# Nanobody substitutions against an ArsR family regulator

The surface this nanobody covers on its target, a bacterial ArsR family transcriptional regulator, spans a glycine-rich loop containing a proline, neighboring strands with exposed backbone, and the start of a helix.

Target sequence: MEFDSAISAFSALSQETRLQALRLLVKKGPGGLSAGALAEALGVSAPTMSFHLKELANAGLVLSRKTGRSVIYAADYAGVRALVDFLLADCCQGDPRLCGPYVIKEKQETAV

Starting nanobody sequence: EVQLVESGGGLVQAGGSLRLSCVASGIDVETAFLAWYRQPPGNERDWVATIYEELADYADSVKGRFTVSRDNAKNTLYLQMNSLEPEDTATYYCWDMRRKIWGQGTLVTVSS

Modelled complex:
């Protein structure tokens, strides 16, 4: 991951609604959620949610698809993993005392 | 350069089973974010299922009857369709979520 791409991703996540939306989408799984479902879950207007989802998509953190007239968003798991890997790329050089218990990367298999 | 080619469609009686294949080139199925869509005659394309790594999600209309899987050695995505119904009649498409690329489609006809 390039440094500028990482800055864009962190900037996109540095907002409460966008961070909450990404966490819900990660938990939901690859099928995703509509902008309307996210707006309802987070207590924001549909236009506000759509703006935030576009910001997350531009930063490479979510992907979208159409189903009928609805747009469905899913977490871009490869993008999220790349961001975490960027933060930890040179961390600890395998020494957990430098990065703590989070050195070992876990699979995303329990997000129900 | 990226290509998706579906196959395995055909005529099947209601209650029957069929397995569709989507052979990919120019991408790795192992790391790709892929989906199945279907287009019933005279209708728009509807989402069927999405898969990323070990995680899959399904449209409510096919949940419990359809299963996505992949064979990384053959670079192939599969759709196993069981308990087929006439309303499952459609052209089935493979879709790359990141690259926004469609396959050519394979026709499935379910007779009553």
């Amino acid at each position: 991951m390039e440094f500028d791409s990482a800055i864009s991703a962190f900037s996109a996540l540095s907002q409460e609604t966008r961070l909450q939306a990404l966490r819900l989408l990660v938990k939901k799984g690859p099928g995703g959620l509509s902008a309307g479902a996210l707006a309802e879950a987070l207590g924001v207007s549909a236009p506000t949610m759509s703006f935030h989802l576009k910001e997350l998509a531009n930063a490479g953190l979510v992907l979208s698809r159409k189903t009928g007239r609805s747009v469905i968003y899913a977490a871009d798991y490869a993008g999220v993993r790349a961001l975490v890997d960027f933060l930890l790329a040179d961390c600890c050089q395998g020494d957990p005392r430098l990065c703590g218990p989070y050195v070992i990367k876990e699979k995303q298999e329990t997000a129900v | 350069e990226v290509q998706l080619v579906e196959s395995g469609g055909g005529l099947v009686q209601a209650g029957g089973s069929l397995r569709l294949s989507c052979v990919a080139s120019g991408i790795d199925v192992e790391t790709a974010f892929l989906a199945w869509y279907r287009q019933p005659p005279g209708n728009e394309r509807d989402w069927v299922a999405t898969i990323y790594e070990e995680l899959a999600d399904y449209a409510d209309s096919v949940k419990g009857r359809f299963t996505v899987s992949r064979d990384n050695a053959k670079n192939t995505l599969y759709l196993q369709m069981n308990s087929l119904e006439p309303e499952d009649t459609a052209t089935y498409y493979c879709w790359d979520m990141r690259r926004k690329i469609w396959g050519q489609g394979t026709l499935v006809t379910v007779s009553s």

Residues are numbered sequentially along each chain, not by an antibody scheme. All structures and binding changes come from a computer model's assessment of each variant, not from measurement. Each trial makes one substitution in the current lead, the best design so far.

## Trial 1

Problem: Can I order A32L, in the binder's CDR1 loop, without worrying about losing binding?

Solution: Yes, binding is predicted to improve. Neither alanine nor leucine makes a steady target contact here. Elsewhere, binder Trp95 gains packing against target Arg65, while binder Tyr52 loses a hydrogen bond to the backbone of target Ala78. The benefit may be indirect, perhaps through loop shape. A32L is carried forward.

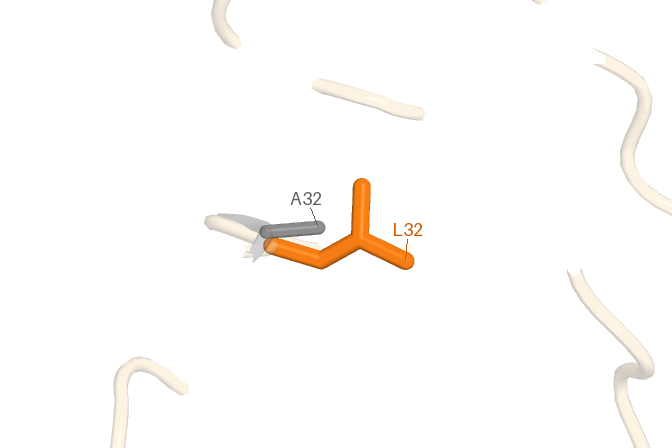
A32L, with no target residue near enough to draw; close-ups show the old side chain in gray, the new in orange and target residues in blue. The close-ups each come from a single predicted structure, whose polar contacts are dashed; the description keeps to bonds found in a majority of the models.

## Trial 2

Problem: Evaluate K100N, in CDR3: better binder, worse binder, or equivalent?

Solution: Worse, by prediction. Lysine hydrogen-bonds to the backbone of target Ser64, whereas asparagine, probably too short, finds no steady partner. Binder Asp57 also loses its bonds to target Lys28 and Gly31, and new packing elsewhere does not appear to compensate. Lys100 stays.

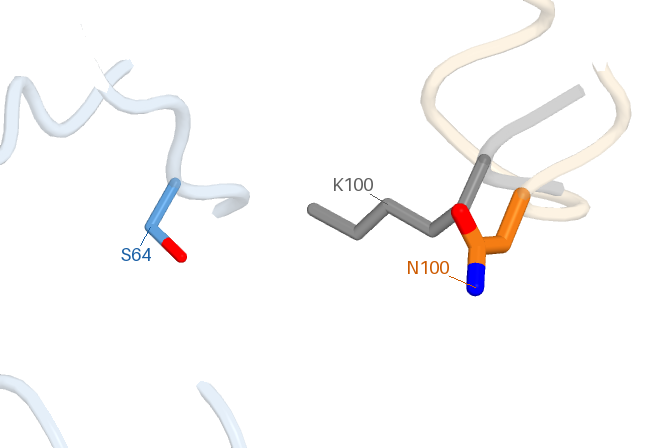
K100N beside target Ser64.

## Trial 3

Problem: Is the Y52L variant, altered in CDR2, expected to bind the target more tightly than the current lead?

Solution: No; predicted binding is far weaker. Tyrosine rests against target Tyr77 and Ala78 at the start of the helix. With leucine, the complex cannot be placed reliably, so the new contacts are unknown. A broad aromatic face may suit this surface better than a smaller, branched side chain. Tyr52 stays.

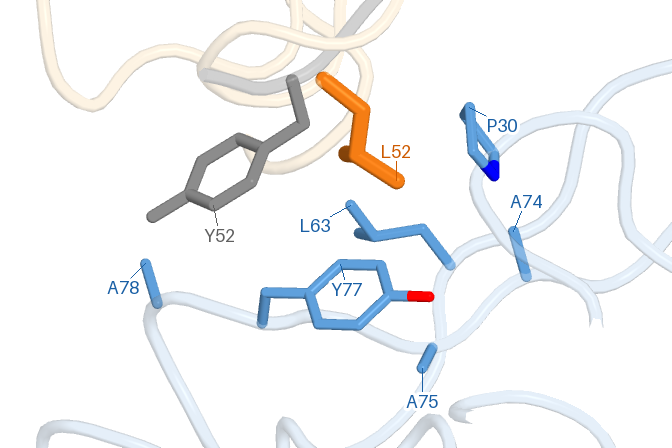
Y52L among target Pro30, Leu63, Tyr77 and Ala78.

## Trial 4

Problem: Rate T50Y, in CDR2: helps, hurts, or neutral?

Solution: It hurts predicted binding badly. The compact threonine sits against target Pro30, and the tyrosine variant yields no dependable binding arrangement. A large, rigid ring plausibly crowds the target loop. Thr50 stays.

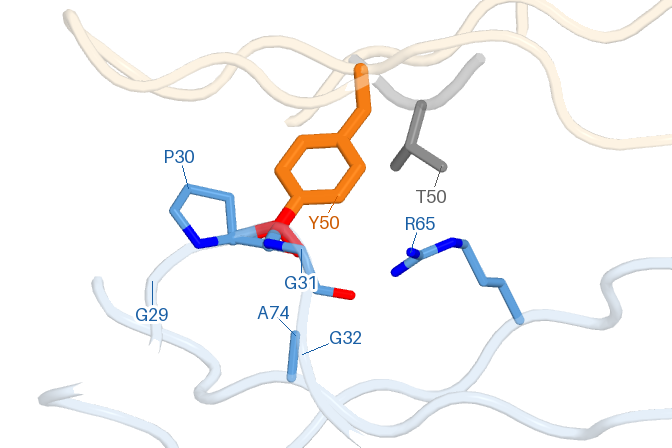
T50Y near target Pro30, Gly31 and Arg65.

## Trial 5

Problem: Can I order L55E, in CDR2, without putting binding at risk?

Solution: No, binding is expected to drop sharply. Leucine offers a nonpolar surface to target Pro30; with glutamate, the model cannot settle on a complex. A carboxylate is costly to remove from water, and proline's hydrocarbon ring would offer it nothing in return. The substitution is dropped.

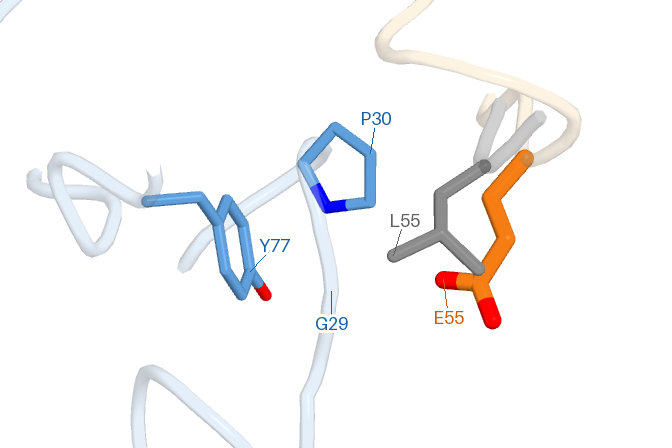
L55E near target Gly29, Pro30 and Tyr77.

## Trial 6

Problem: Evaluate L55V, at the same CDR2 position: better, worse, or equivalent?

Solution: A better binder, in the model. Valine touches target Pro30 just as leucine does, so the contacts alone do not explain the gain. Together with L55E, this suggests that the position needs nonpolar character but not leucine's length. L55V joins A32L in the current lead.

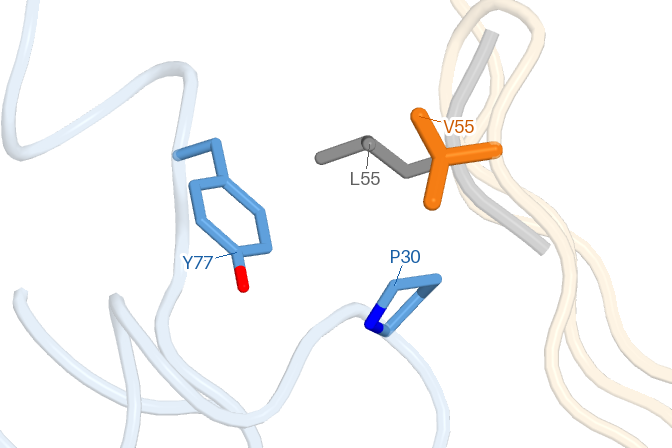
L55V beside target Pro30 and Tyr77.

## Trial 7

Problem: Does F33Y, in CDR1, give tighter predicted binding than the current lead?

Solution: No; modelled binding is weaker. Phenylalanine nestles among target Pro30, Leu63, Ala74 and Tyr77. Tyrosine adds a hydrogen bond to the backbone of target Ala75 but gives up Ala74, and binder Asp57 loses its bond to target Gly31. Accommodating the hydroxyl may disturb a close nonpolar fit. Phe33 stays.

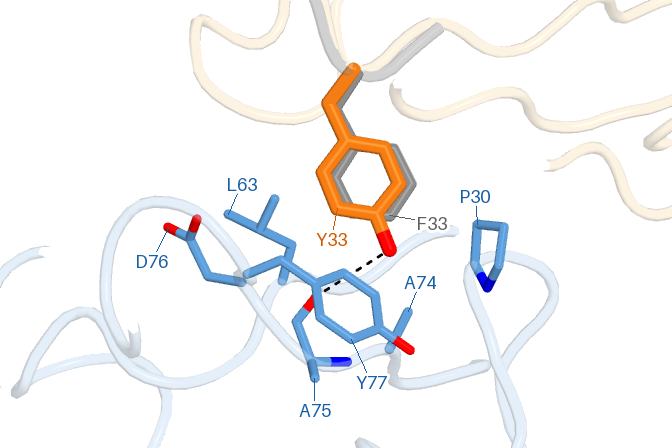
F33Y among target Pro30, Leu63, Ala74, Ala75 and Tyr77.

## Trial 8

Problem: Rate T50L, in CDR2: helps, hurts, or neutral?

Solution: Neutral, as computed. Leucine keeps threonine's contact with target Pro30 and also reaches Arg65, while binder Asp46 gains a hydrogen bond to the backbone of target Gly68. However, binder Phe33 leaves target Tyr77, and binder Asp57 loses its bonds to target Lys28 and Gly31. Gains and losses seem to cancel, and the current lead keeps Thr50.

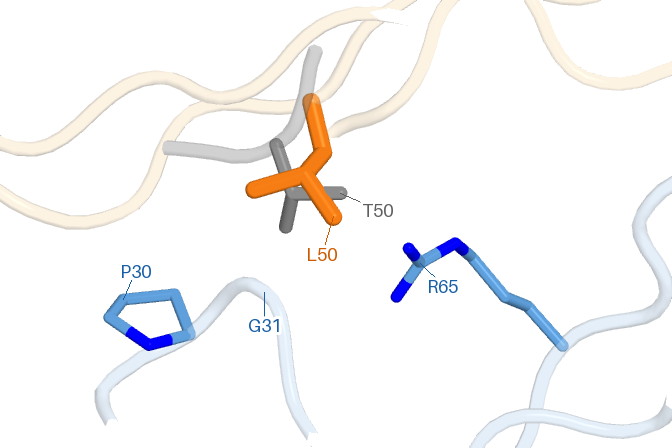
T50L beside target Pro30, Gly31 and Arg65.

## Trial 9

Problem: Can I order F33A, in CDR1, and expect to keep binding?

Solution: No, predicted binding falls steeply. Where the ring meets target Pro30, Leu63, Ala74 and Tyr77, alanine only grazes Leu63. The nanobody shifts: its Tyr52 moves against target Pro30 and Leu63, its Thr50 leaves Pro30, and its Asp57 loses the salt bridge to target Lys28. The ring appears to anchor the binder's orientation. Phe33 stays.

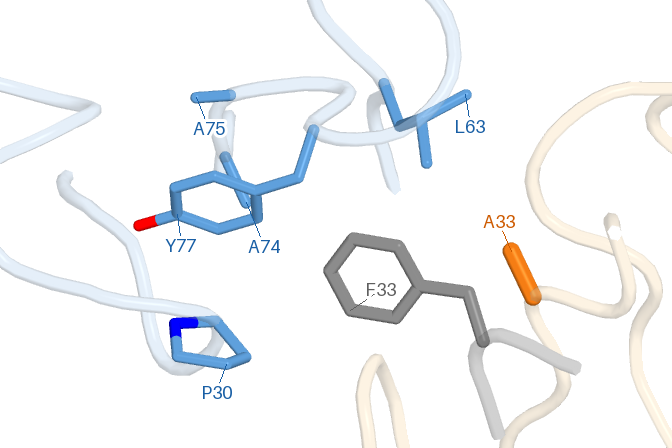
F33A among target Pro30, Leu63, Ala74 and Tyr77.

## Trial 10

Problem: Evaluate R98N, in CDR3: better binder, worse binder, or equivalent?

Solution: A much worse binder, by prediction. Arginine lies against target Leu63 and forms a salt bridge with target Asp76. The shorter, neutral asparagine keeps the Leu63 contact but loses the bridge, pointing to the charge pair as the likely source of arginine's value. Arg98 stays.

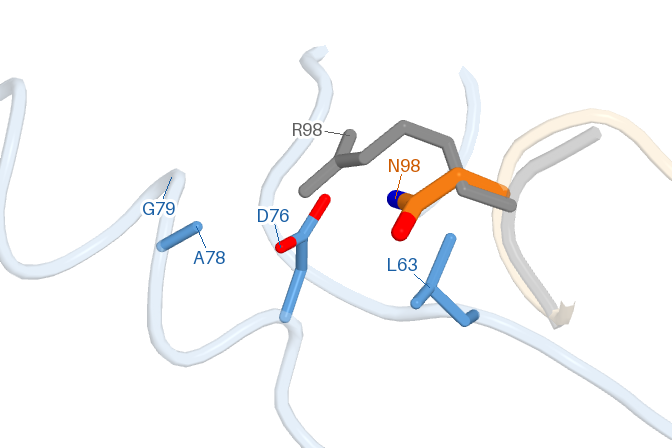
R98N near target Leu63, Asp76 and Ala78.

## Trial 11

Problem: Is the W95F variant, altered at the base of CDR3, predicted to bind more tightly than the current lead?

Solution: Yes, modelled binding is tighter. Tryptophan leans on target Arg65, while phenylalanine makes no steady target contact. Losing a contact does not itself explain the gain, though the smaller ring may let its neighbors settle more comfortably. W95F is carried forward with A32L and L55V.

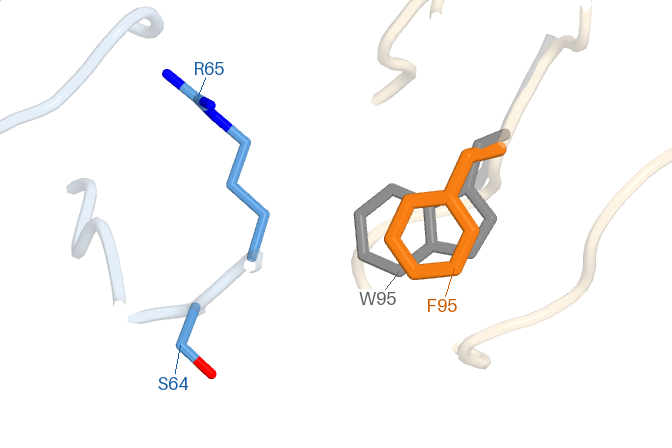
W95F near target Ser64 and Arg65.

## Trial 12

Problem: Rate M97L, in CDR3: helps, hurts, or neutral?

Solution: It hurts predicted binding. Methionine spans target Leu63 and Arg65 along one strand, but leucine touches only Arg65. Binder Phe33 also loses target Ala74, although binder Lys100 gains a hydrogen bond to target Ser64. Methionine's flexible, unbranched chain probably follows this surface better. Met97 stays.

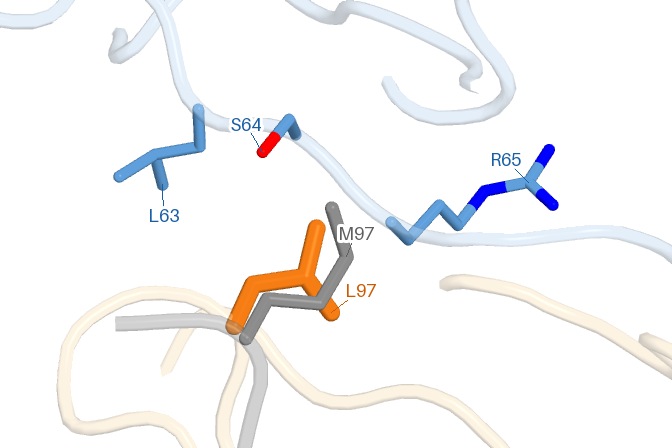
M97L beside target Leu63, Ser64 and Arg65.

## Trial 13

Problem: Can I order F33Q, in CDR1, without worrying about losing binding?

Solution: No, binding is expected to drop. Glutamine hydrogen-bonds to the backbone of target Ala75 and Tyr77, and binder Glu53 gains a salt bridge to target Arg81. Yet of phenylalanine's packing partners, only Leu63 remains packed against glutamine. As with F33Y, new polar bonds seem a poor trade for the nonpolar fit. Phe33 stays.

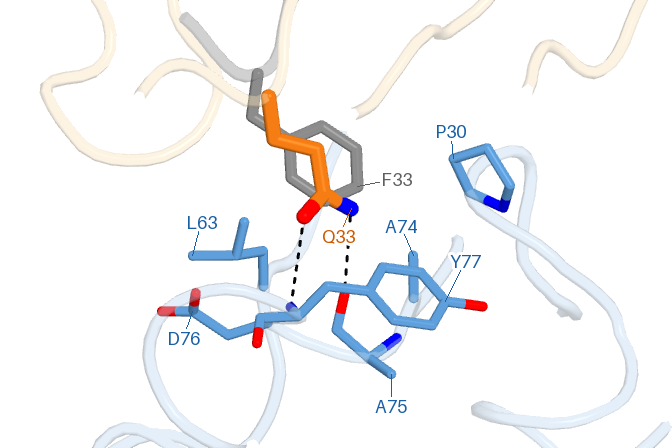
F33Q among target Pro30, Leu63, Ala75 and Tyr77.

## Trial 14

Problem: Evaluate D57N, in CDR2: better, worse, or equivalent?

Solution: Far worse, as computed. Aspartate lies against target Pro30 and Gly31 and hydrogen-bonds to the Gly31 backbone. Asparagine is nearly the same size, yet gives no reliable complex. The negative charge may matter, although the earlier salt bridge to target Lys28 is absent from the current lead and cannot readily explain the loss. Asp57 stays.

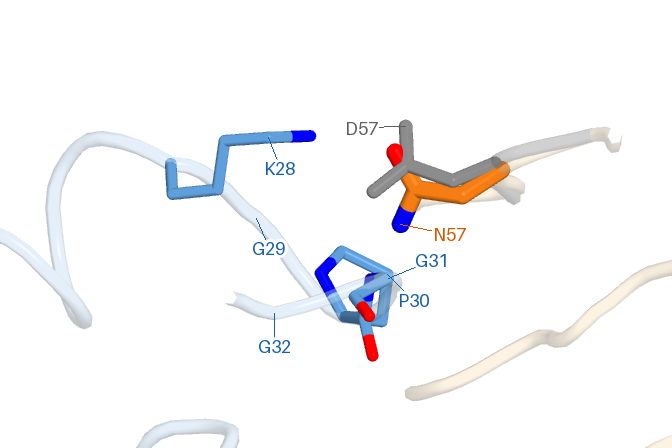
D57N laid onto the earlier design's pose, beside target Lys28, Pro30 and Gly31.

## Trial 15

Problem: Does D57Q, at the same CDR2 position, tighten predicted binding relative to the current lead?

Solution: No; it is predicted to be weaker. Glutamine keeps aspartate's contacts with target Pro30 and Gly31, touches Gly29, and adds hydrogen bonds to Lys28, including its backbone. These additions do not account for the decline. Both amides fare worse than aspartate, consistent with a preference for negative charge, though glutamine's reach may soften the loss. Asp57 stays.

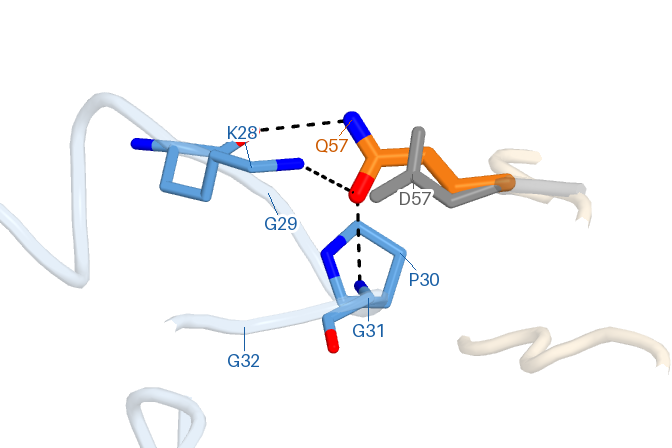
D57Q along target Lys28, Gly29, Pro30 and Gly31.

## Trial 16

Problem: Rate T50F, in CDR2: helps, hurts, or neutral?

Solution: It hurts predicted binding severely. Replacing the threonine beside target Pro30 with phenylalanine leaves no trustworthy model of the complex. Since tyrosine behaves similarly and leucine is tolerated, the obstacle is probably the ring's bulk and rigidity rather than tyrosine's hydroxyl. Thr50 stays.

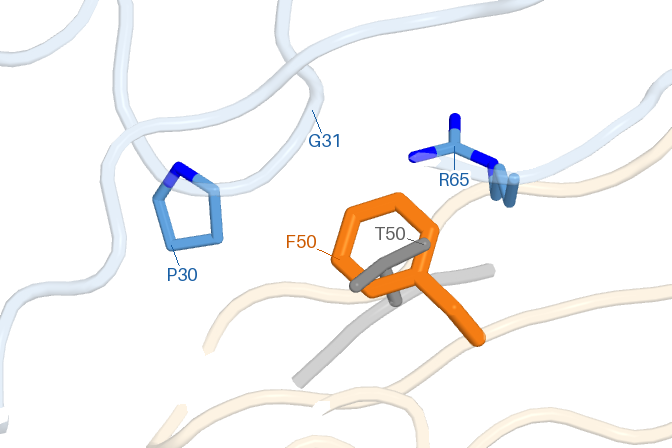
T50F near target Pro30, Gly31 and Arg65.

## Trial 17

Problem: Can I order R98S, in CDR3, without putting binding at risk?

Solution: No, a large drop is predicted, with no clear placement on the target. Serine has neither the length that lays arginine against target Leu63 nor the charge that pairs it with target Asp76, so both contacts are plausibly at stake. Arg98 stays.

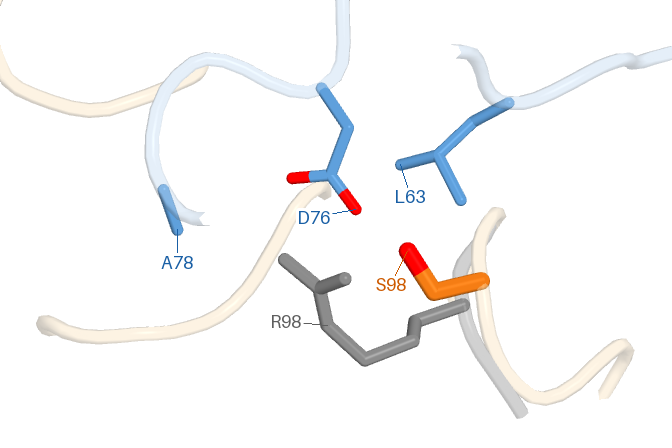
R98S laid onto the earlier design's pose, near target Leu63, Asp76 and Ala78.

## Trial 18

Problem: Evaluate R98Y, at the same CDR3 position: better, worse, or equivalent?

Solution: Much worse in the model, which finds no convincing arrangement. Tyrosine has bulk that might replace arginine's contact with target Leu63, but it cannot form a salt bridge with target Asp76. All three replacements remove the positive charge, the likeliest common cause of their losses. Arg98 stays.

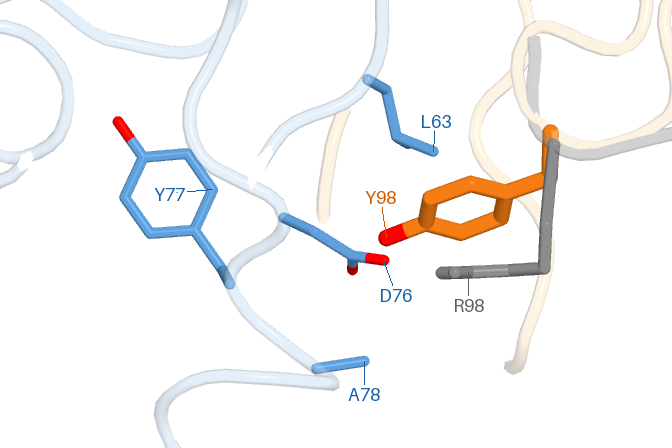
R98Y near target Leu63, Asp76, Tyr77 and Ala78.

## What this target wants from a binder

The best design overall carries A32L, L55V and W95F. Its predicted binding is far better than the starting nanobody's, though the modelled interface is only moderately confident.

Final sequence: EVQLVESGGGLVQAGGSLRLSCVASGIDVETLFLAWYRQPPGNERDWVATIYEEVADYADSVKGRFTVSRDNAKNTLYLQMNSLEPEDTATYYCFDMRRKIWGQGTLVTVSS

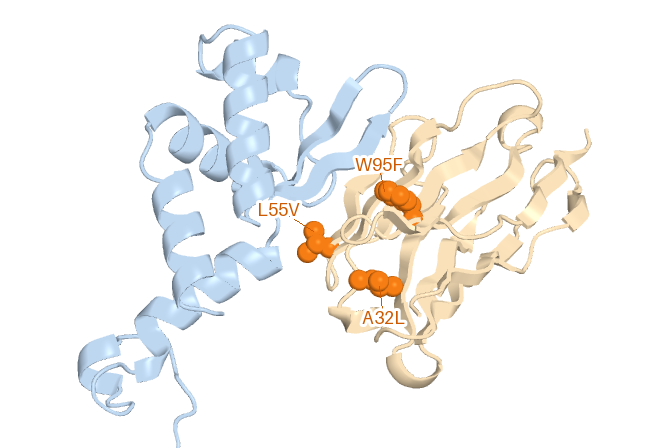
The final complex, with the target in pale blue, the binder in pale orange and side chains that differ from the start as orange spheres.

The predictions favor a nonpolar center, with binder Phe33 among target Pro30, Leu63, Ala74 and Tyr77, aromatic Tyr52 against target Tyr77, and flexible Met97 across target Leu63 and Arg65. Beside target Pro30, they favor a compact nonpolar residue such as valine at binder position 55, and threonine or leucine at 50.

Around this center, they favor charged binder residues: Arg98 paired with target Asp76, Asp57 at the target Gly31 backbone, and Lys100 reaching the target Ser64 backbone. The framework's Tyr37 and Trp47 also meet the target, at the Lys66 backbone and at Gly31 and Arg65 respectively, but go untested. Binder Leu32 and Phe95 are preferred despite making no steady target contact.

The predictions argue against aromatic rings at binder position 50, glutamate at 55, leucine at 52 or 97, and neutral replacements at 57, 98 or 100. They also discourage shrinking Phe33 or trading its nonpolar fit for extra hydrogen bonds.